# An antibody Fv against a carrier domain-containing protein

The target is a carrier domain-containing protein from Eisenbergiella, and the sequence used may be just one domain of it. The site spans helical surface and neighboring loops.

Target sequence: MMEKNIEKKVFNIFNKFVSGDRLDLLWNKERDSCLTSEIWGFSALDMLVLYFEIEKEFNIKAESYMVLEYGFSTVNKILRILQGGEVKG

Starting Fv: VH: EVQLVQSGAEVKKPGDSLKISCKGSGYNSFVNDWGWVRQKPGKGLEWMGIIFSYISFIRYSPSSLGQVSISVDKSISTAYLQWSSLKASDTAMYYCARLQLIKTGHRVSLYIEYWGQGTLVTVSS VL: QSVLTQPPSVSAAPGQKVTISCSGSNSNIGRGYVSWYQQLPETAPKLLIYENSYRASGIPDRFSGSKSGTSATLGITGLQTGDEADYYCGTHERNSLDWVFGTGTKVTVL

The predicted pose of the binder on its target:
Amino acid sequence: MMEKNIEKKVFNIFNKFVSGDRLDLLWNKERDSCLTSEIWGFSALDMLVLYFEIEKEFNIKAESYMVLEYGFSTVNKILRILQGGEVKG
Amino acid sequence: EVQLVQSGAEVKKPGDSLKISCKGSGYNSFVNDWGWVRQKPGKGLEWMGIIFSYISFIRYSPSSLGQVSISVDKSISTAYLQWSSLKASDTAMYYCARLQLIKTGHRVSLYIEYWGQGTLVTVSS
Amino acid sequence: QSVLTQPPSVSAAPGQKVTISCSGSNSNIGRGYVSWYQQLPETAPKLLIYENSYRASGIPDRFSGSKSGTSATLGITGLQTGDEADYYCGTHERNSLDWVFGTGTKVTVL
Repeated sequence: MMEKNIEKKVFNIFNKFVSGDRLDLLWNKERDSCLTSEIWGFSALDMLVLYFEIEKEFNIKAESYMVLEYGFSTVNKILRILQGGEVKG
Repeated sequence: EVQLVQSGAEVKKPGDSLKISCKGSGYNSFVNDWGWVRQKPGKGLEWMGIIFSYISFIRYSPSSLGQVSISVDKSISTAYLQWSSLKASDTAMYYCARLQLIKTGHRVSLYIEYWGQGTLVTVSS
Repeated sequence: QSVLTQPPSVSAAPGQKVTISCSGSNSNIGRGYVSWYQQLPETAPKLLIYENSYRASGIPDRFSGSKSGTSATLGITGLQTGDEADYYCGTHERNSLDWVFGTGTKVTVL
């Protein structure tokens, strides 16, 4: 219930970066793939804005670029952080 | 009108410390991302670092990392560039910048929207 | 370290058109957005073009920008003596938070 609400919110944030049909494909098959890989195609600036959107949506604050770089590298890592209620500053 | 006003020119010797400033003002009152750009005599523009204000993160260029310190005081909308020990090779014009980070469609772009007037730093023995 | 390559100089008579190329790679221009800056003699740079082709506020429509593949182009029509300046392209890298400027182009009005 809370997990599905979190996943839905994260999906909606990703839809700002990936078109709907493409996002459905990637969400079903590539949630362990690196977001900056050719598969997802996120630039470093896209990752920064993605982090900002997640920070705003979940009212959290990470204070380290290393959390951004390592903890947010895949969809499943992002979901694990948000579902555990932890964002390391 | 948005303005970036920098501190005055400096004449220094090698080994001196220095902190220069850039104050932002105008109707666009929120503090966004800041940057510092240098231009050595007769050379092109070279970025030094960007302050990504929302996450309090500073990305230094490879040539600036460990050589300068960039900071911001949000309460007075002022960015700083600081040396602990100047070298003759630090002689340059230093521009502060306000960067705009914009998401258009599915892509993010970054560009320098406003520039300060420059602070000339001369370091000579 | 990445660099965006521009011709060192271009020149034309008043009223003519000049174009300035900015050559990069897929990791910057090809997958990113280009901005252009004008630096008049003894002055700070100012923004001309952002997001490849949008003019900054107050910039006349004789300045234009475009991008194709890994190259960007600034066009100046109706060249005036007041356009004599250095012009820089700029963009961000895809794989880092690094910025990069072009090498600069001096425009001379004959």

Every structure and every change in binding described here is computed, not measured. Binder residues are marked HC (heavy chain) or LC (light chain) and numbered sequentially along each chain. Each trial modifies the reference, the best design so far. The first reference is the starting Fv, for which no reliable binding mode is predicted.

## HC CDR2 and the CDR3 loops

Trial 1 is HC I55Y, and its predicted effect on binding is favorable. A defined complex appears, with the tyrosine against target L48, Y65 and L68 and hydrogen bonded to target E55 and the backbone of target F52. Tyrosine plausibly suits this spot because it pairs a ring for hydrophobic neighbors with a hydroxyl that isoleucine lacks. The variant becomes the reference.

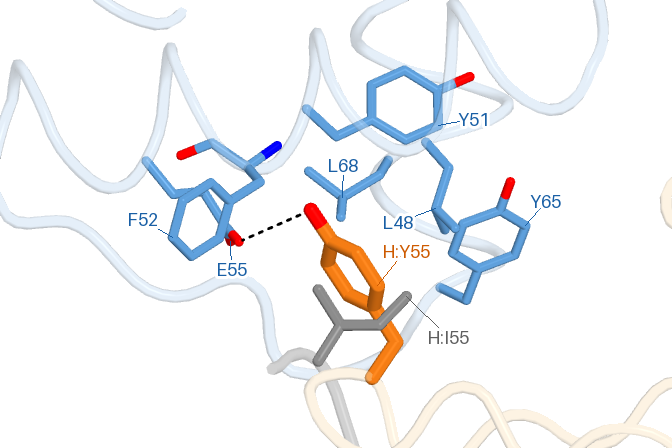
HC I55Y among target L48, F52, E55, Y65 and L68, with the old side chain gray, the new one orange and target residues blue. Dashes in these pictures mark polar contacts in a single prediction; the text follows the consensus of the predictions, so the two can differ.

Trial 2 combines HC H106Y/R107K with LC R94E. Expected effect on affinity: strongly detrimental. In the reference, HC H106 lies along target K16, F17 and V18, HC R107 forms a salt bridge with target D46, and LC R94 meets target G41, S43 and A44. The variant has no dependable pose. The charge reversal is a reasonable suspect, but no substitution is isolated.

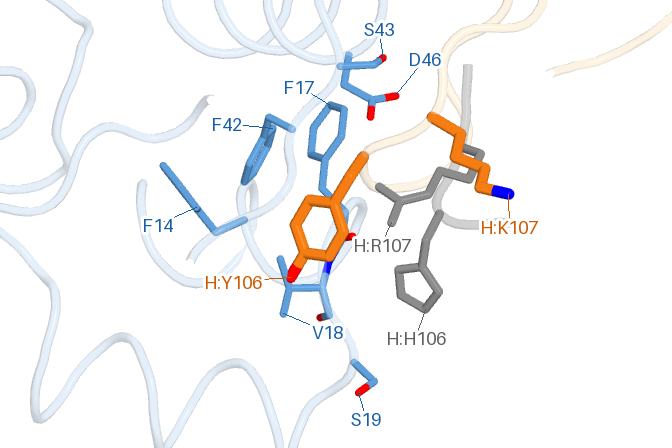
HC H106Y/R107K, overlaid on the reference pose, near target F17, V18, S19 and D46.

Trial 3 makes HC Y55F/V108R with LC L97N, and modelled affinity probably sinks far below the reference. The binding mode becomes uncertain. HC 55 loses its hydroxyl, a charge replaces HC V108 against target L45, D46 and V49, and a polar amide replaces LC L97 against target A44 and L45. Any of these could contribute.

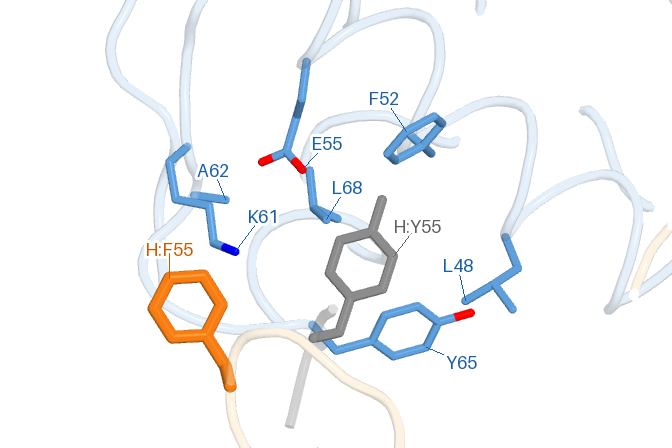
HC Y55F, overlaid on the reference pose, with target L48, F52, E55, Y65 and L68.

## The helical face around target L45, V49 and F52

In trial 4, HC L101D likely loses heavily to the reference on predicted binding. This CDR3 leucine rests on target V49, and with aspartate the complex no longer settles. A carboxylate is probably costly to shield from water beside such a nonpolar surface.

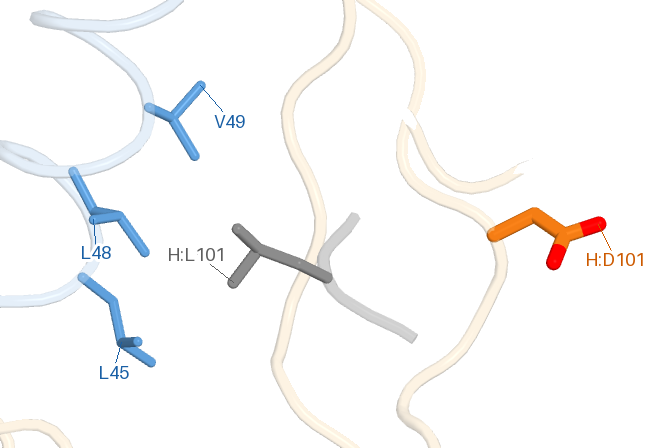
HC L101D, overlaid on the reference pose, beside target L45, L48 and V49.

Trial 5 is HC Y54E, and its computed effect on binding is negative. The tyrosine contacts target F52 and hydrogen bonds to target E55 and, through backbone, K61. Glutamate only grazes target K56. Neighboring contacts shift: HC F52 reaches target L45 and HC F57 reaches target L48, while HC Y55 gains packing on target F52 but loses its hydrogen bonds and its contact with target L48. Trading a ring for an acid near target E55 seems to unsettle the CDR2 loop.

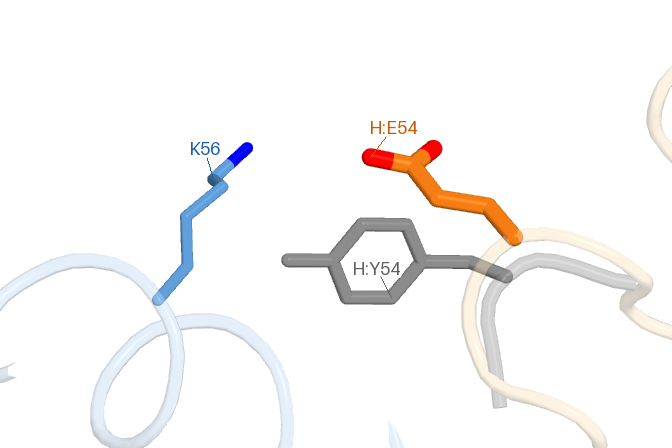
HC Y54E near target K56, with the old binder overlaid on the new pose.

Trial 6, HC V108I, is predicted to be highly unfavorable for binding. Valine sits against target L45, D46 and V49, with a backbone hydrogen bond to D46. Isoleucine adds just one carbon, yet no trustworthy pose remains. The position may be sensitive to exact shape, though the contacts do not explain so large a loss.

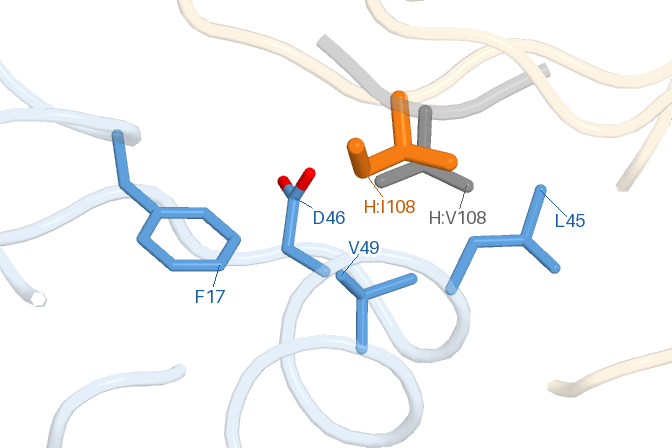
HC V108I beside target F17, L45, D46 and V49.

Trial 7 is LC H92Y. Predicted effect on affinity: sharply detrimental. This CDR3 histidine contacts target L45, and the tyrosine variant cannot be placed reliably. The larger ring may crowd a spot where loops from both chains converge.

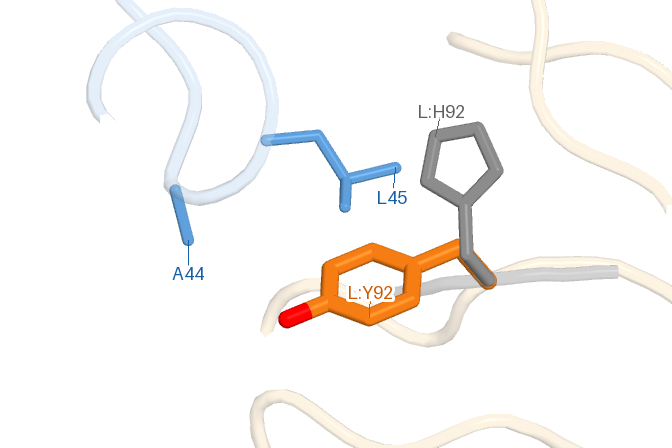
LC H92Y, overlaid on the reference pose, next to target A44 and L45.

Trial 8 joins HC F57Y/H106Y to LC S96G, and predicted affinity falls well below the reference. Beforehand, HC F57 touches target Y65, HC H106 hydrogen bonds to the backbone of target K16 and V18, and LC S96 only brushes target A44. Afterward the pose is unresolved. Glycine could loosen LC CDR3, but its effect cannot be separated from that of the tyrosines.

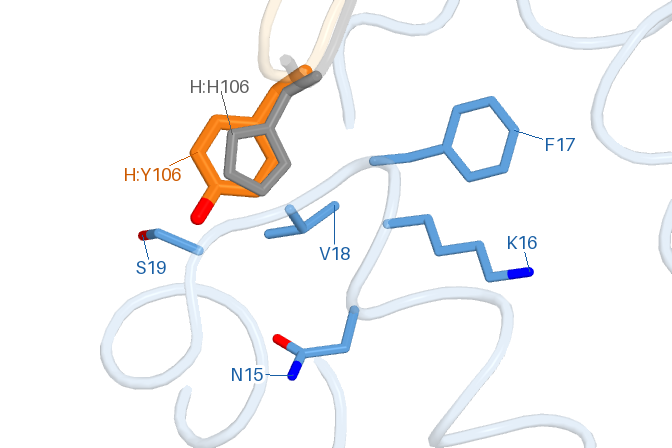
HC H106Y alongside target K16, F17, V18 and S19.

In trial 9, HC L110Y is expected to lose to the reference on binding by a wide margin. The leucine leans on target L45, and with tyrosine no convincing complex forms. A broad, rigid ring may fit poorly where an aliphatic chain is accommodated.

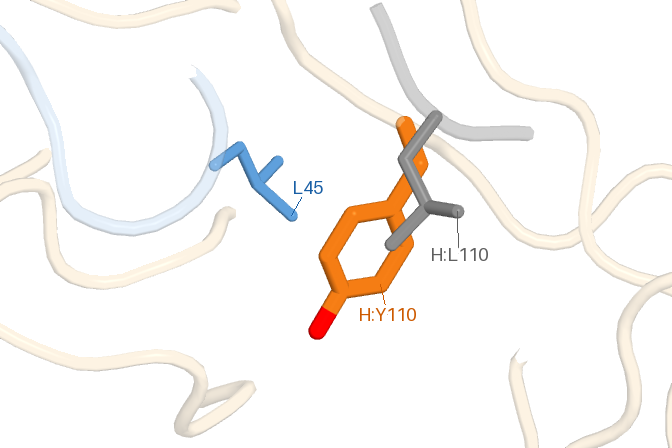
HC L110Y beside target L45.

## The loop and helix from target T36 to D46

Trial 10 pairs HC R107K with LC N95T, and the modelled effect on binding is positive. Lysine keeps the salt bridge to target D46 and adds a hydrogen bond to the backbone of target G41, a partner that LC R94 gives up. Threonine lightly touches target T36 as well as A44, which asparagine already skirted. LC L97 gains target L48, and HC Y55 exchanges its hydrogen bond to target E55 for one to the backbone of target L48.

The shorter cation may fit better between target G41 and D46, but the credit belongs to the pair. Both substitutions enter the reference, which also shows that HC R107K, part of trial 2, is not harmful in every setting.

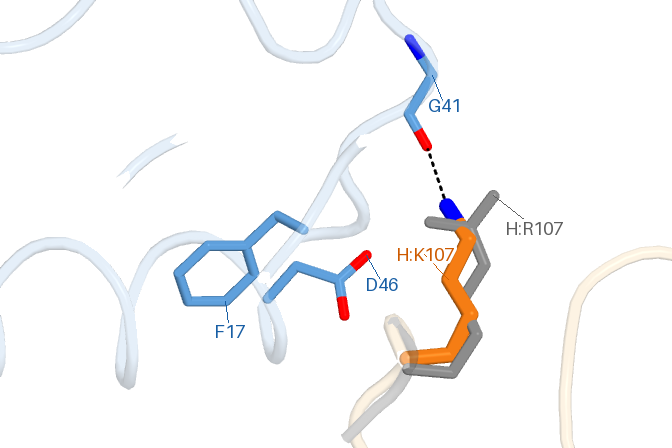
HC R107K with target F17, G41 and D46.

Trial 11, HC Y55S/F57H/K107R, comes out as very unfavorable for computed binding. The model finds no firm pose. Serine cannot match the reach of HC Y55 across target L48, Y65 and L68, histidine offers target Y65 a more polar ring, and arginine undoes the lysine substitution. Weaker CDR2 packing is a plausible cause, though not an isolated one.

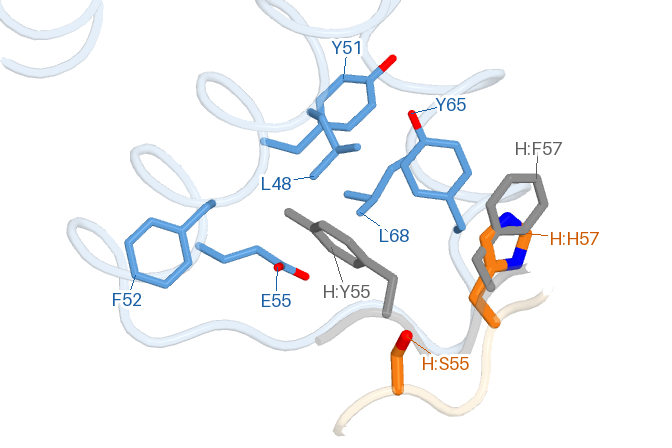
HC Y55S/F57H, overlaid on the reference pose, with target L48, F52, Y65 and L68.

Trial 12 is HC F57Y with LC R94E/D98Q. Expected effect on affinity: severely detrimental. In the current reference, LC R94 forms a salt bridge with target E38 and hydrogen bonds to the backbone of target T36 and A44. HC F57 meets target Y65, and LC D98 has no persistent target contact. The variant's placement is uncertain. Glutamate at LC 94 would face another acid, which may explain why both combinations containing it fare badly.

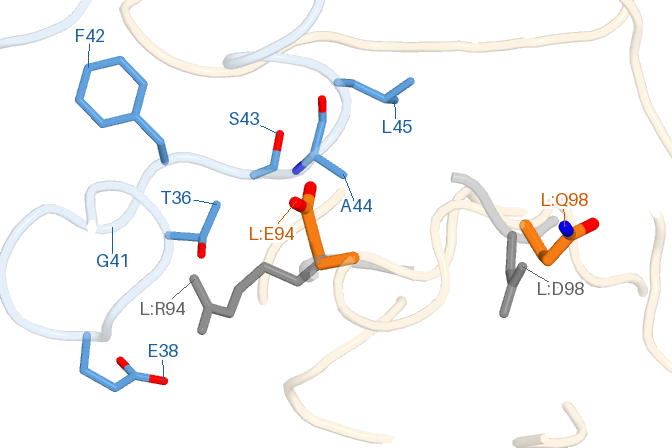
LC R94E/D98Q, overlaid on the reference pose, near target T36, E38, S43 and A44.

## The CDR3 loops and HC CDR2 across the site

Trial 13 makes HC Y54D/V108R with LC H92I, and modelled affinity probably drops far beneath the reference. No clear binding mode survives. HC Y54 had covered target F52, while HC V108 and LC H92 both met target L45. Charges at hydrophobic contacts are a likely liability, echoing trials 3 and 5, but the blame cannot be divided.

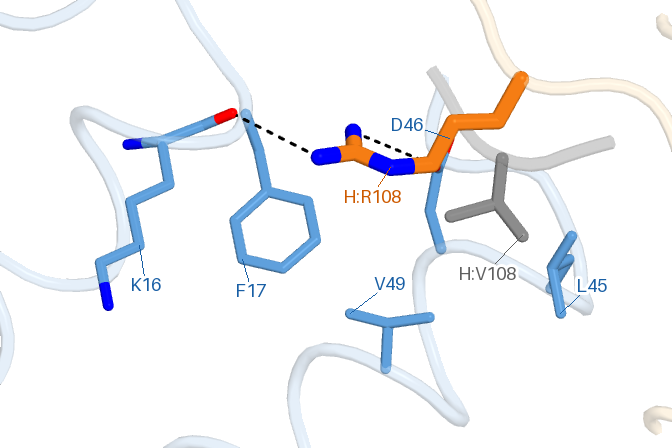
HC V108R near target F17, L45, D46 and V49.

In trial 14, HC F57Y/V108Y likely loses badly to the reference on predicted binding. Here the complex stays defined. HC Y57 still meets target Y65, and HC Y108 keeps target L45, V49 and the backbone bond to D46, exchanging its packing against D46 for target F17.

Elsewhere, HC L101 gains target L45 as HC M-free CDR3 neighbor L110 loses it, and HC K103 leaves target F17. HC H106 gains a backbone partner in target N15, and LC R94 switches from target T36 to G41. The large ring at HC 108 may displace its neighbors, so a new contact need not mean a better fit.

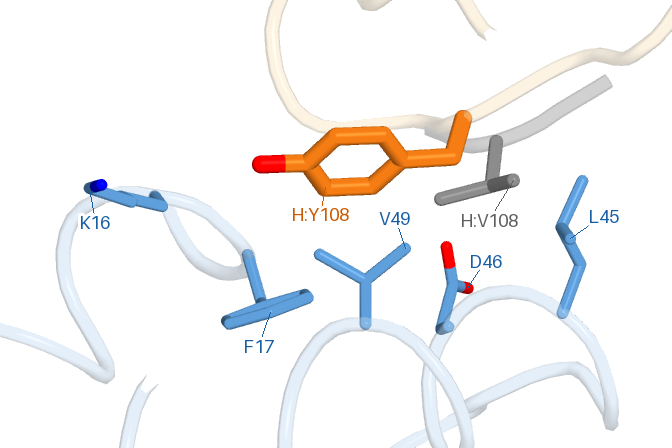
HC V108Y among target F17, L45, D46 and V49.

Trial 15 combines HC S109Q with LC S96G, and the computed effect on binding is strongly negative. The serines make only glancing contact, with target L45 and A44 respectively, yet the variant has no reliable pose. Those contacts do not explain the loss, so loop conformation may be involved.

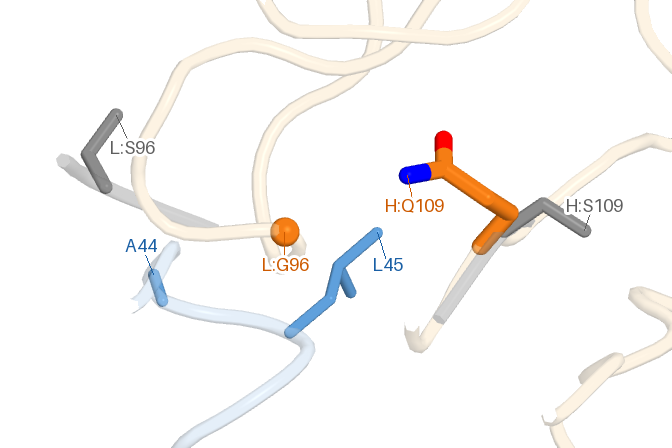
HC S109Q and LC S96G, overlaid on the reference pose, near target A44 and L45.

Trial 16, HC F57Y/H106Y/L110M, is predicted to be favorable for binding. The partners are unchanged: HC 57 meets target Y65, HC 106 lies along target K16 through S19, and HC 110 rests on target L45. Flexible methionine may adapt where tyrosine did not in trial 9, but the contacts neither explain the gain nor single out a substitution. Both new tyrosines appeared earlier in losing combinations, so a failed group does not condemn each member. All three substitutions are kept.

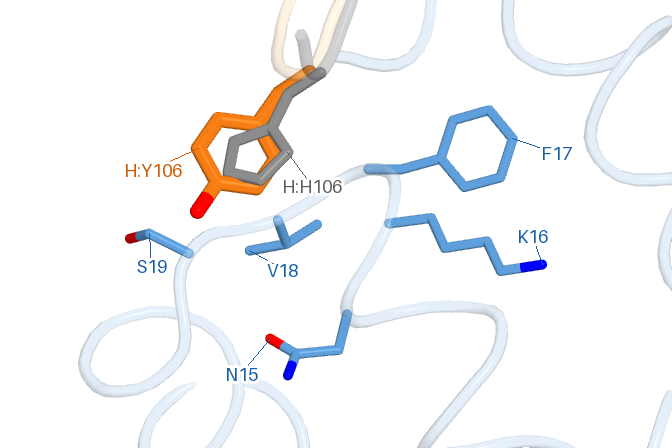
HC H106Y along target K16, F17, V18 and S19.

## The whole interface

The best design is the trial 16 variant, carrying HC I55Y/F57Y/H106Y/R107K/L110M and LC N95T. Its interface is confidently modelled, and its predicted binding is far better than that of the start.

Final Fv: VH: EVQLVQSGAEVKKPGDSLKISCKGSGYNSFVNDWGWVRQKPGKGLEWMGIIFSYYSYIRYSPSSLGQVSISVDKSISTAYLQWSSLKASDTAMYYCARLQLIKTGYKVSMYIEYWGQGTLVTVSS VL: QSVLTQPPSVSAAPGQKVTISCSGSNSNIGRGYVSWYQQLPETAPKLLIYENSYRASGIPDRFSGSKSGTSATLGITGLQTGDEADYYCGTHERTSLDWVFGTGTKVTVL

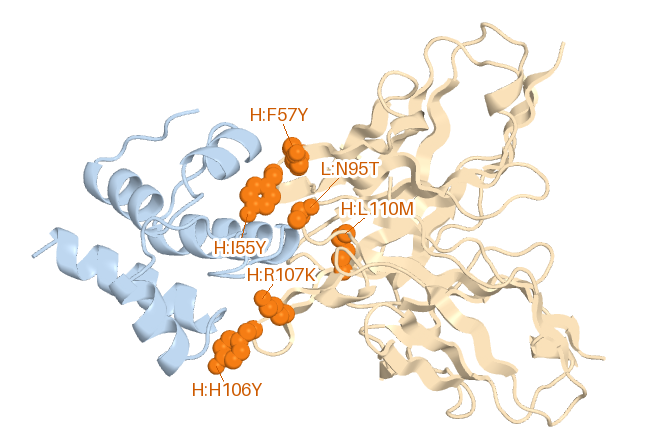
The final complex, with the target pale blue, the binder pale orange and side chains that differ from the start as orange spheres.

The predictions favor aromatic CDR2 side chains over target L48, F52, Y65 and L68. Tyrosine at HC 55 has the clearest support, combining packing with hydrogen bonds to target backbone, and HC F52, Y54 and Y57 flank it. Around target L45 they favor closely fitted, mostly aliphatic residues: HC V108, HC M110, LC L97 and LC H92, with leucine retained at HC 101.

At the edges, the favored design places cations against acids, with HC K107 at target D46 and LC R31 and R94 at target E38. HC K103 and Y106 cover the stretch around target K16 and F17.

The predictions argue against acids at HC 54 and HC 101, tyrosine at HC 110 or LC 92, and even a small enlargement of HC V108. LC R94E and LC S96G also look risky, although both are tested only in combination.